# A nanobody against a YCII-related domain

The target is a YCII-related domain-containing protein: MSGGSDRTRLYVRFAESDPAAAAQRAAQIEAHKAHLRNGEAMAEGFKILVSGPMSAVADGPSAALIIAQARSIEDVIAFSDADPFVIHGVYNRIHILSWTPTLSTISGLEPG

The starting nanobody, numbered sequentially along its chain: QVQLQESGGGLVQAGGSLRLSCAASGNSSGRQSSGWYRQAPGKEREFVAGIFRGGRPEYADSVKGRFTISRDNAKNTVYLQMNSLKPEDTAVYYCAVRENPPGEVLVYTRYWGQGTQVTVSS

Predicted structure:
Amino acid sequence: MSGGSDRTRLYVRFAESDPAAAAQRAAQIEAHKAHLRNGEAMAEGFKILVSGPMSAVADGPSAALIIAQARSIEDVIAFSDADPFVIHGVYNRIHILSWTPTLSTISGLEPG
Amino acid sequence: QVQLQESGGGLVQAGGSLRLSCAASGNSSGRQSSGWYRQAPGKEREFVAGIFRGGRPEYADSVKGRFTISRDNAKNTVYLQMNSLKPEDTAVYYCAVRENPPGEVLVYTRYWGQGTQVTVSS
């Protein structure tokens, strides 16, 4: 979409896991995956481009990263609020940032 | 910084009702969620109910139809009405909120209350 508010931008959601929520993570993982797969139903122009867990070299996942195309940060916030991991308390901290890549070899993540 | 104060816990017979309250001081805008979690002895903390930015409630399957979450934005307070209580509902109940401080980066940090004991006797 083109023009002012119809224009999409790239956003990052970076979510830090609560280390005490391992059982909740296990209980909600399939619902979480389904939410990610259905992300395009969230809003017009909304699309999950990349998603995955992030962990230290040592024990367990400590965070998760989503890169999304959206018309507004509000759509990303709404997507995050509906995430079963957010609802059931898997994450302690949730960062949502606007992102402008300056180098990419990944189709769909073009440098701005 | 957000501080949370729970109240309304106590001892009740099975089938009874309790209403929990959670008063928040500090930033409690419509940009955050509020919810209730519980932890029984020897068990992990579990989600009970939450109310999100648009006012949409969410419930754990185990409490649907028995518990109702609500909020009063003017009083910066979240309530949990617990009806048809069962011994299995016995736990410490914790209020939790996610707060976004001002700035260029949106960060939702979860804050917890100290907890209130609910005991349901058979």
């Amino acid at each position: 979409m083109s023009g002012g508010s119809d224009r999409t931008r790239l956003y990052v959601r970076f979510a830090e896991s609560d280390p005490a929520a391992a059982a909740q993570r296990a209980a909600q993982i399939e619902a979480h995956k389904a939410h990610l797969r259905n992300g395009e139903a969230m809003a017009e122009g909304f699309k999950i481009l990349v998603s995955g867990p992030m962990s230290a070299v040592a024990d367990g996942p400590s965070a998760a990263l989503i890169i999304a195309q959206a018309r507004s940060i509000e759509d990303v916030i709404a997507f995050s609020d509906a995430d079963p991991f957010v609802i059931h308390g898997v994450y302690n901290r949730i960062h949502i940032l606007s992102w402008t890549p300056t180098l990419s070899t990944i189709s769909g993540l073009e440098p701005g | 910084q957000v501080q949370l104060q729970e109240s309304g816990g106590g001892l009740v017979q099975a089938g009874g009702s309790l209403r929990l309250s959670c008063a928040a001081s500090g930033n409690s805008s419509g940009r955050q969620s509020s919810g209730w979690y519980r932890q029984a002895p020897g068990k992990e903390r579990e989600f009970v109910a939450g109310i999100f930015r648009g006012g949409r409630p969410e419930y754990a399957d185990s409490v649907k139809g028995r518990f109702t979450i609500s909020r009063d934005n003017a009083k910066n307070t979240v309530y949990l009405q617990m009806n048809s209580l069962k011994p299995e509902d016995t736990a410490v109940y914790y209020c939790a909120v996610r707060e976004n401080p001002p700035g260029e980066v949106l960060v939702y940090t979860r804050y917890w209350g100290q907890g209130t004991q609910v005991t349901v006797s058979s």

Nothing here is measured; structures and binding effects alike are computational predictions.

## Design 1

We compare p.Val107Ile, p.Tyr108Phe and p.Thr109Glu with the starting nanobody, our working design: predicted advantage to the working design. These CDR3 positions originally lie along a target strand, with Val107 against its Arg93 and His95, Tyr108 bonding backbone to backbone with its Ile94, and Thr109 hydrogen-bonding to its Arg93. The variant cannot be placed reliably, so we cannot single out a cause.

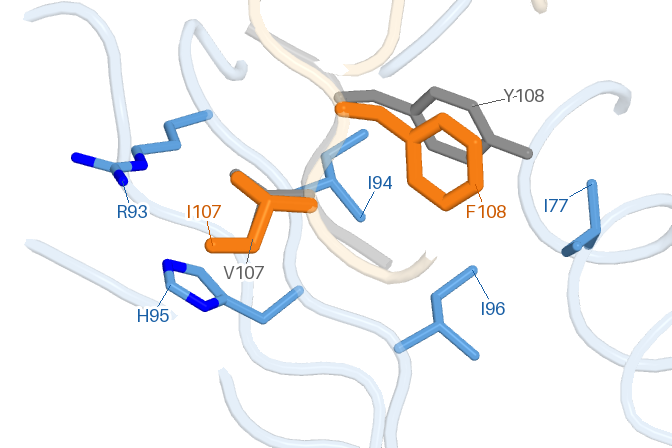
Here are p.Tyr108Phe and p.Val107Ile near target Arg93, Ile94 and His95, with old side chains gray, new ones orange and target residues blue. Dashes in these pictures mark polar contacts in a single prediction; the discussion ignores those that don't recur across predictions.

## Design 2

Next, p.Gln32Leu with p.Val107Ile: a much worse predicted binder. The nanobody's Gln32, in CDR1, has no stable contact to lose. Isoleucine might crowd the spot valine fills beside target Arg93 and His95, but with no dependable pose, that is conjecture.

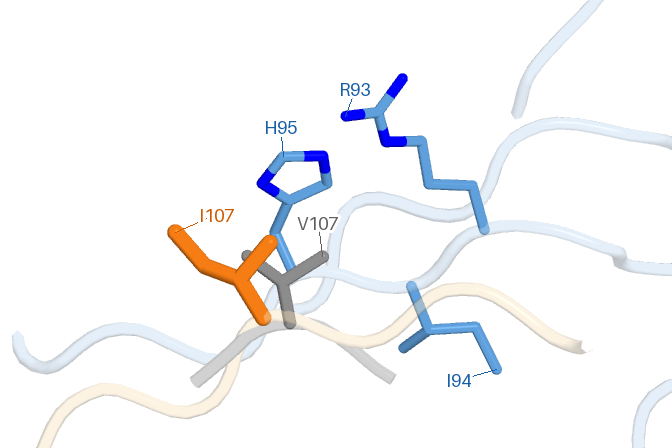
We see p.Val107Ile beside target Arg93, Ile94 and His95.

## Design 3

Once p.Arg98Ile, p.Tyr108Asp and p.Arg110Tyr are introduced, predicted binding becomes far weaker. In the working design's CDR3, Arg98 hydrogen-bonds to the backbone of target Val86 and Tyr91. Its Arg110 forms a salt bridge with target Asp18 and bonds to the backbone of target Gly89 and Asn92. Losing both arginines may explain why no clear binding mode emerges.

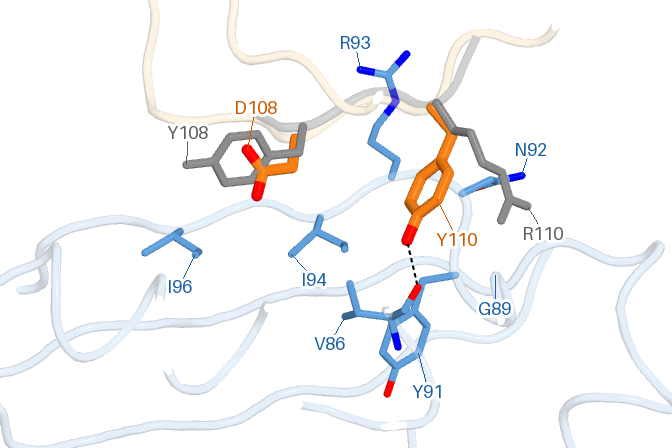
This shows p.Arg110Tyr and p.Tyr108Asp near target Gly89, Asn92 and Ile94.

## Design 4

The thing to know about p.Phe52Gly, p.Tyr108His and p.Arg110Ser is that they greatly weaken the modelled interaction. Glycine removes the CDR2 ring resting on target Ile87, while serine lacks arginine's reach and charge. Either could matter, but the pose is unresolved.

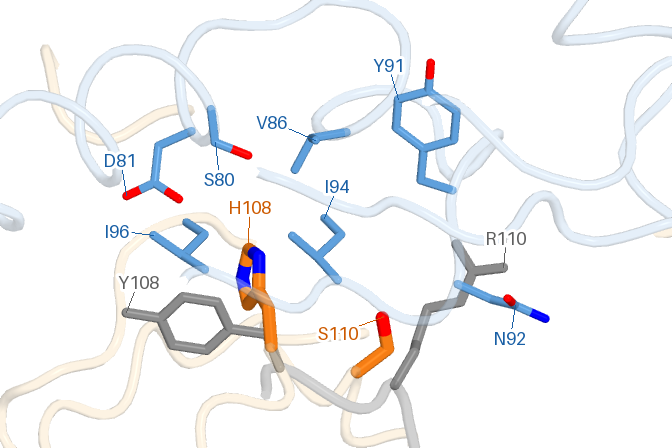
Here p.Tyr108His and p.Arg110Ser appear with target Tyr91, Asn92 and Ile94.

## Design 5

Now p.Phe52Ala and p.Leu106Phe versus the working design: a large predicted advantage to the working design. The nanobody's Leu106 nestles against target Ile73 and pairs its backbone with target Ile96. A rigid ring may fit poorly there, and alanine offers target Ile87 little surface. Neither idea can be checked, since the placement is uncertain.

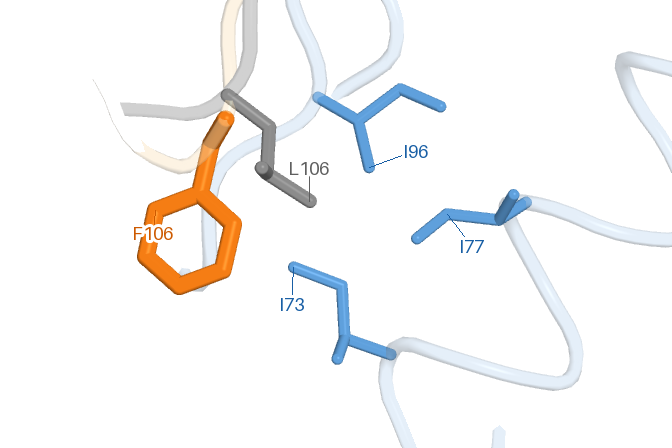
We see p.Leu106Phe beside target Ile73, Ile77 and Ile96.

## Design 6

Take p.Phe52Gly, p.Tyr108Arg and p.Arg110Ser: a far worse binder, by prediction. This is design 4 with arginine instead of histidine at nanobody position 108, and it too finds no convincing pose. The extra positive charge apparently cannot make up for the side chains removed.

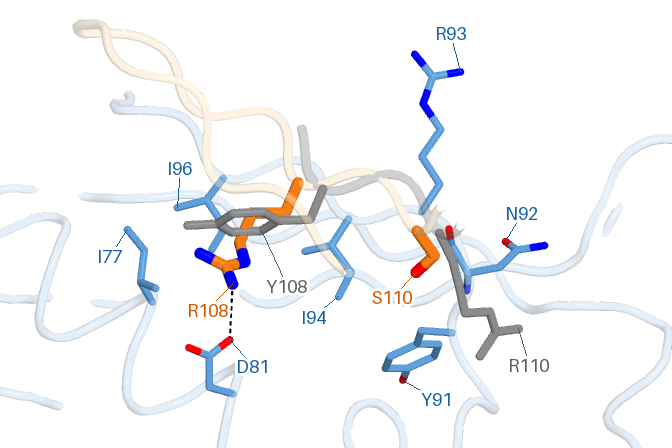
This shows p.Arg110Ser and p.Tyr108Arg near target Asn92, Arg93 and Ile94.

## Design 7

Once p.Glu58Ala, p.Val107Ile and p.Arg110Tyr are in, we expect a much weaker binder. Alanine trims a CDR2 side chain that touches target Ile87, and tyrosine cannot form a salt bridge with target Asp18. The variant's position is unclear, as is each substitution's share.

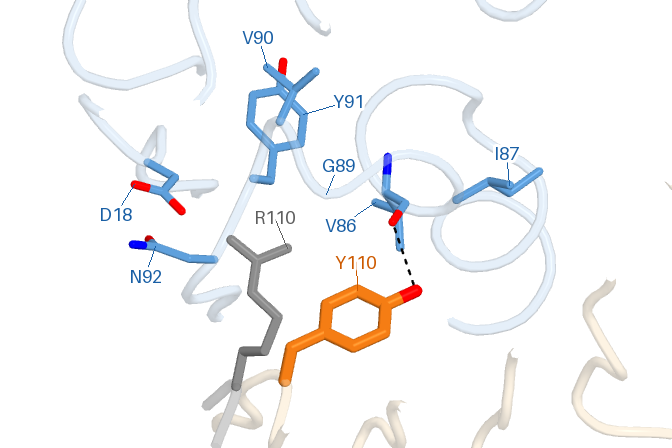
Here is p.Arg110Tyr with target Asp18, Gly89 and Asn92.

## Design 8

What about p.Leu106Phe, p.Val107Pro and p.Arg110Tyr? They sharply weaken the predicted interaction. All three sit where CDR3 runs alongside the target strand. Proline restricts the backbone and could distort that pairing, though we have no trustworthy structure to confirm it.

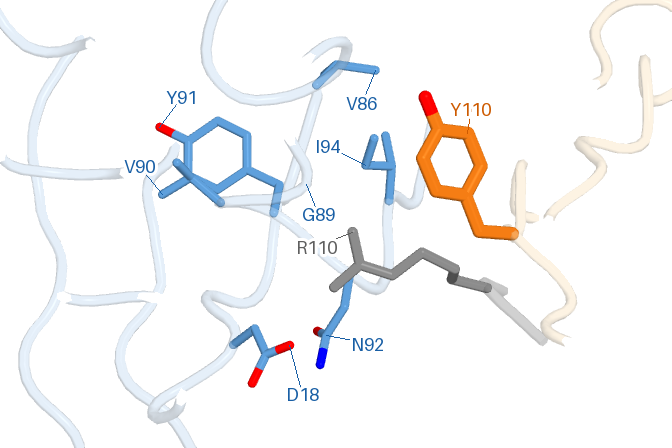
We see p.Arg110Tyr among target Val86, Gly89, Tyr91 and Asn92.

## Design 9

Set p.Arg98Ile and p.Val105Asp against the working design: predicted advantage to the working design. Isoleucine only grazes target Val86 and Ile94, and arginine's hydrogen bonds are gone. Nanobody position 105 makes no lasting contact either way. The nanobody's Arg110 also loses its salt bridge and its bond to target Gly89. Gains elsewhere, including nanobody Phe52 against target Asp81, seem not to compensate.

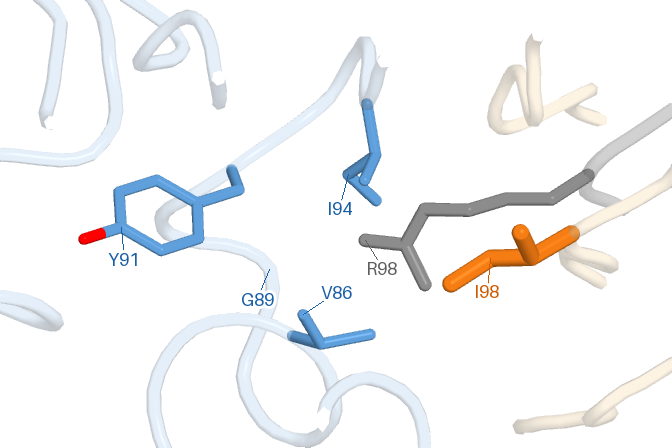
This shows p.Arg98Ile near target Val86, Tyr91 and Ile94.

## Design 10

Now p.Gln32Leu, p.Arg98Leu and p.Tyr108Phe: a better predicted binder. The new Leu32 reaches Asp81 on a target helix, and Phe108 keeps the backbone bond to target Ile94. Like isoleucine before it, Leu98 just brushes target Val86 and Ile94. The nanobody's Arg110 gives up its salt bridge but bonds to the backbone of target Val86, possibly taking over part of Arg98's role. We cannot divide the credit, and all three substitutions enter the working design.

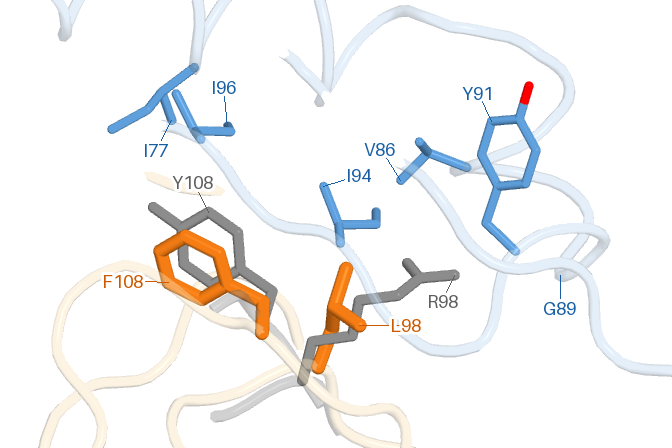
Here are p.Tyr108Phe and p.Arg98Leu near target Val86, Tyr91 and Ile94.

## Design 11

Once p.Phe52Arg, p.Leu106Val and p.Thr109Tyr are added, predicted binding becomes weaker. The shorter Val106 still pairs with target Ile96 but no longer reaches target Ile73. Tyr109 leans on target Arg93 without threonine's hydrogen bond. Arg52 keeps target Ile87 while trading target Asp81 for Ala82. The lost hydrophobic contact and hydrogen bond plausibly both contribute.

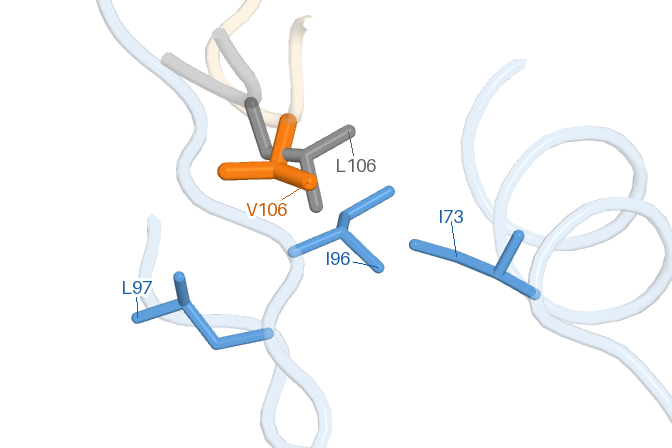
We see p.Leu106Val beside target Ile73, Ile96 and Leu97.

## Design 12

The thing about p.Phe52Pro, p.Phe108Met and p.Thr109Pro is that they severely weaken the computed interaction. The nanobody loses its ring against target Asp81 and Ile87 and its hydroxyl for target Arg93. Proline may also disturb the strand pairing, but the resulting pose is too uncertain to read.

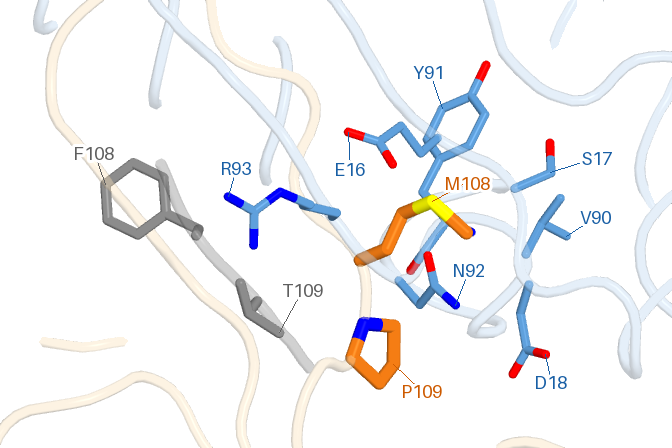
This shows p.Phe108Met and p.Thr109Pro near target Asn92 and Arg93, with the variant laid onto the earlier design's pose.

## Design 13

Compare p.Arg53Tyr and p.Thr109Glu with the working design: a large predicted advantage to the variant. In CDR2, Arg53 touches target Ile77; tyrosine spreads across target Ile77, Ala78 and Asp81, and its backbone bonds to that aspartate. The nanobody's Ser33 and Arg56 gain hydrogen bonds to the same residue. Meanwhile, Glu109 turns a hydrogen bond with target Arg93 into a salt bridge.

Broader helix coverage and complementary charge probably both help. Design 1 also carried this glutamate and fared worse, so the accompanying residues matter. We carry both substitutions forward.

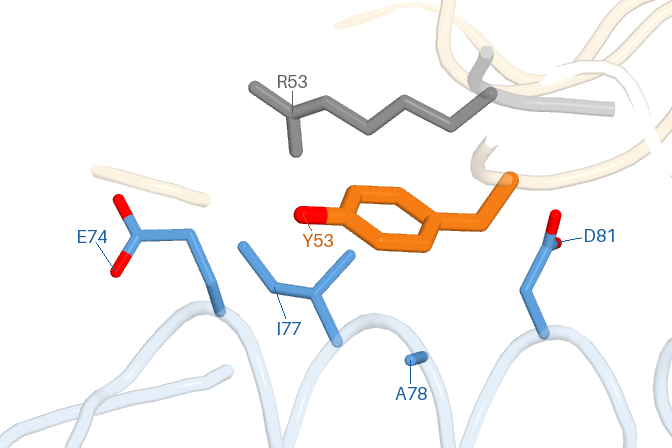
Here is p.Arg53Tyr with target Ile77, Ala78 and Asp81.

## Design 14

Next, p.Val105Pro, p.Glu109Lys and p.Arg110Met: a much worse predicted binder. Lysine puts a positive charge where glutamate pairs with target Arg93. Methionine cannot reproduce arginine's side-chain hydrogen bonds, now to the backbone of target Val86 and Tyr91. Both are likely liabilities, although the model settles on no credible arrangement.

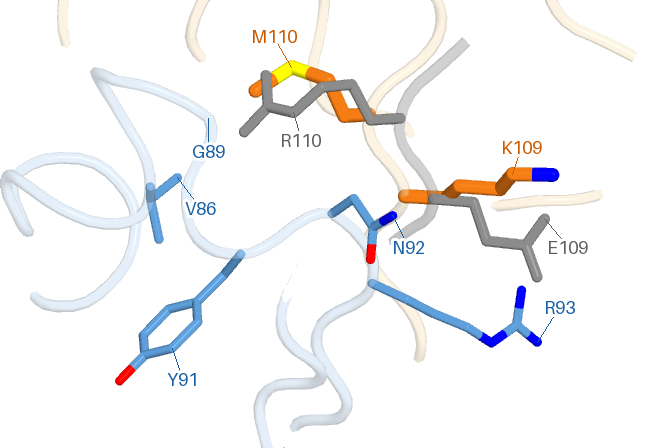
We see p.Arg110Met and p.Glu109Lys near target Val86, Tyr91 and Arg93.

## Design 15

Once p.Ser28Thr, p.Ser34Glu and p.Pro102Ser are introduced, the nanobody becomes a tighter predicted binder. None of these CDR1 and CDR3 positions consistently touches the target, before or after, so the contacts do not explain the gain. All three join the working design.

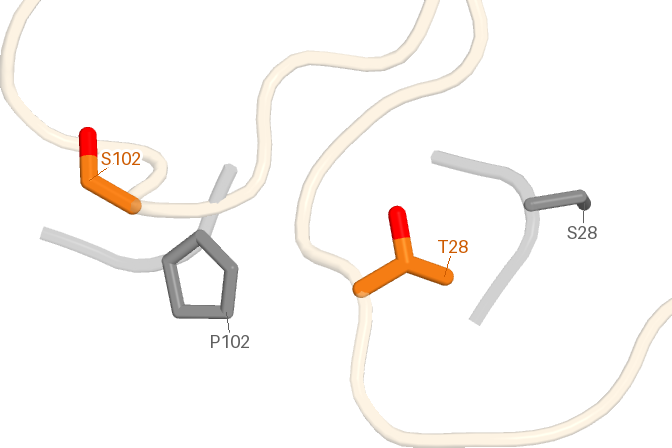
This shows p.Ser28Thr and p.Pro102Ser, with the old binder laid onto the new pose and no target residue close enough to draw.

## Design 16

The thing to know about p.Arg31Ile, p.Glu99Gln and p.Phe108Tyr is that they leave the predicted interaction about the same. Nanobody positions 31 and 99 form no persistent contacts, and either ring at 108 keeps the backbone bond to target Ile94. Framework Glu44 gains contacts with target Ala21 to Ala23, while framework Arg45 loses its bond to target Gln24. We keep the working design.

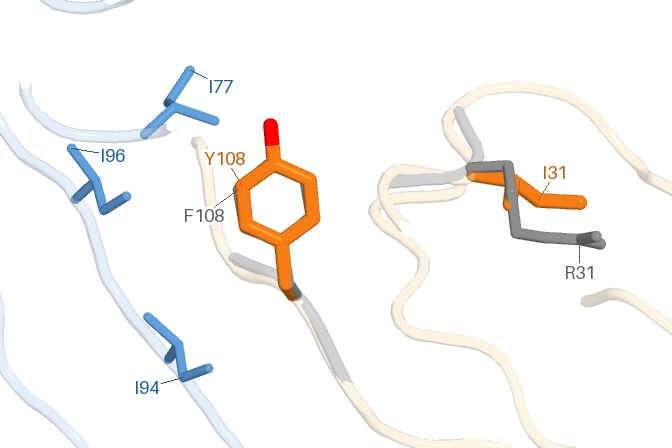
Here are p.Phe108Tyr and p.Arg31Ile, with target Ile77, Ile94 and Ile96.

## Design 17

Now p.Phe52Trp, p.Tyr53Phe and p.Arg56Tyr versus the working design: predicted advantage to the working design, by a wide margin. These CDR2 positions cover target Ile77, Ala78, Asp81, Ala82 and Ile87. All the replacements are aromatic, yet no reliable pose results. Perhaps tryptophan is too bulky, or Arg56's bond to the backbone of target Asp81 is missed.

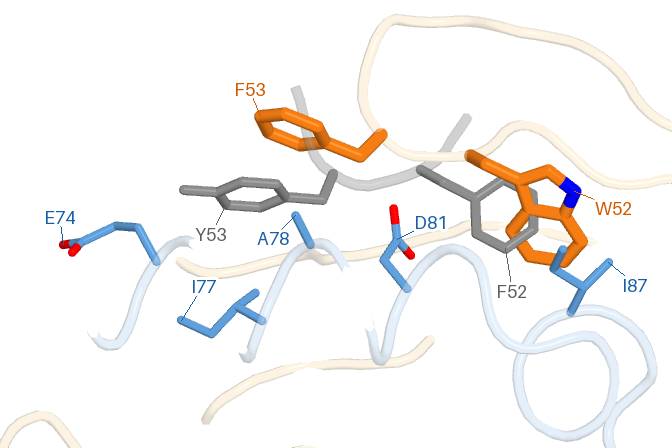
We see p.Tyr53Phe and p.Phe52Trp near target Ile77, Asp81 and Ile87.

## Design 18

Consider p.Phe52Lys, p.Val107Met and p.Glu109Arg: a far worse predicted binder. Arg109 sits close to target Arg93, replacing attraction with likely repulsion. Lys52 keeps target Asp81 but loses target Ile87, and Met107 keeps target His95 but loses target Arg93. The hydrogen bonds from nanobody Ser33 and Arg56 to target Asp81 also disappear.

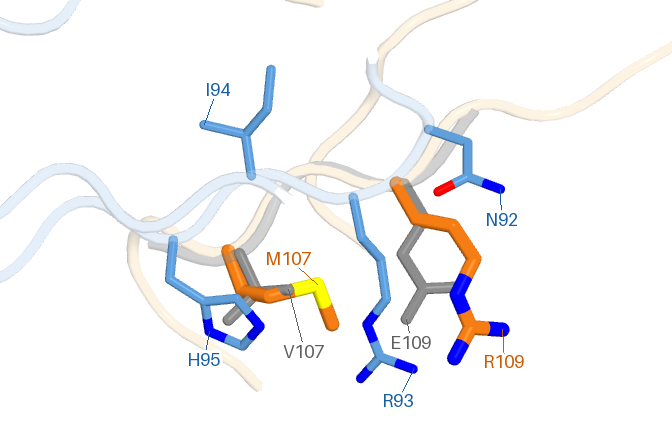
This shows p.Val107Met and p.Glu109Arg beside target Arg93 and His95.

## What this target wants

The best overall is design 15, which combines its substitutions with those of designs 10 and 13. Its interface is modelled with confidence, and it is predicted to bind far better than the start.

Its sequence: QVQLQESGGGLVQAGGSLRLSCAASGNTSGRLSEGWYRQAPGKEREFVAGIFYGGRPEYADSVKGRFTISRDNAKNTVYLQMNSLKPEDTAVYYCAVLENPSGEVLVFERYWGQGTQVTVSS

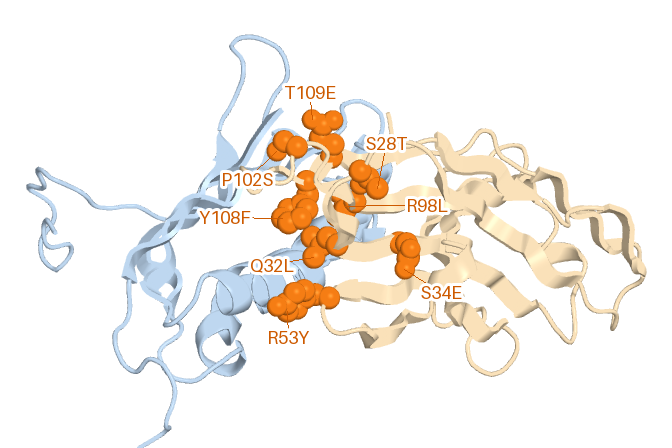
The whole final complex shows the target in pale blue and the binder in pale orange, with side chains that differ from the start as orange spheres.

The predictions favor a CDR3 that pairs its backbone with target Asn92, Ile94 and Ile96. Along that stretch of the nanobody, they favor Leu106 to reach target Ile73 and Ile77, a compact Val107, phenylalanine or tyrosine at 108, an acidic Glu109 opposite target Arg93, and Arg110 to bond with the backbone of target Val86 and Tyr91.

On the target's helical surface, they favor the nanobody's Phe52 and Tyr53 spread over Ile77, Ala78, Asp81 and Ile87. Nanobody Leu32 adds contact with that aspartate, and Ser33 and Arg56 hydrogen-bond to it. Framework Tyr37 and Phe47 hold target Ile87 and His88.

The predictions argue against a positive charge at nanobody position 109, proline in the paired strand, and replacing Phe52, Leu106, Val107 or Arg110. Every such design fares worse, but each carries several substitutions, so these preferences remain inferences.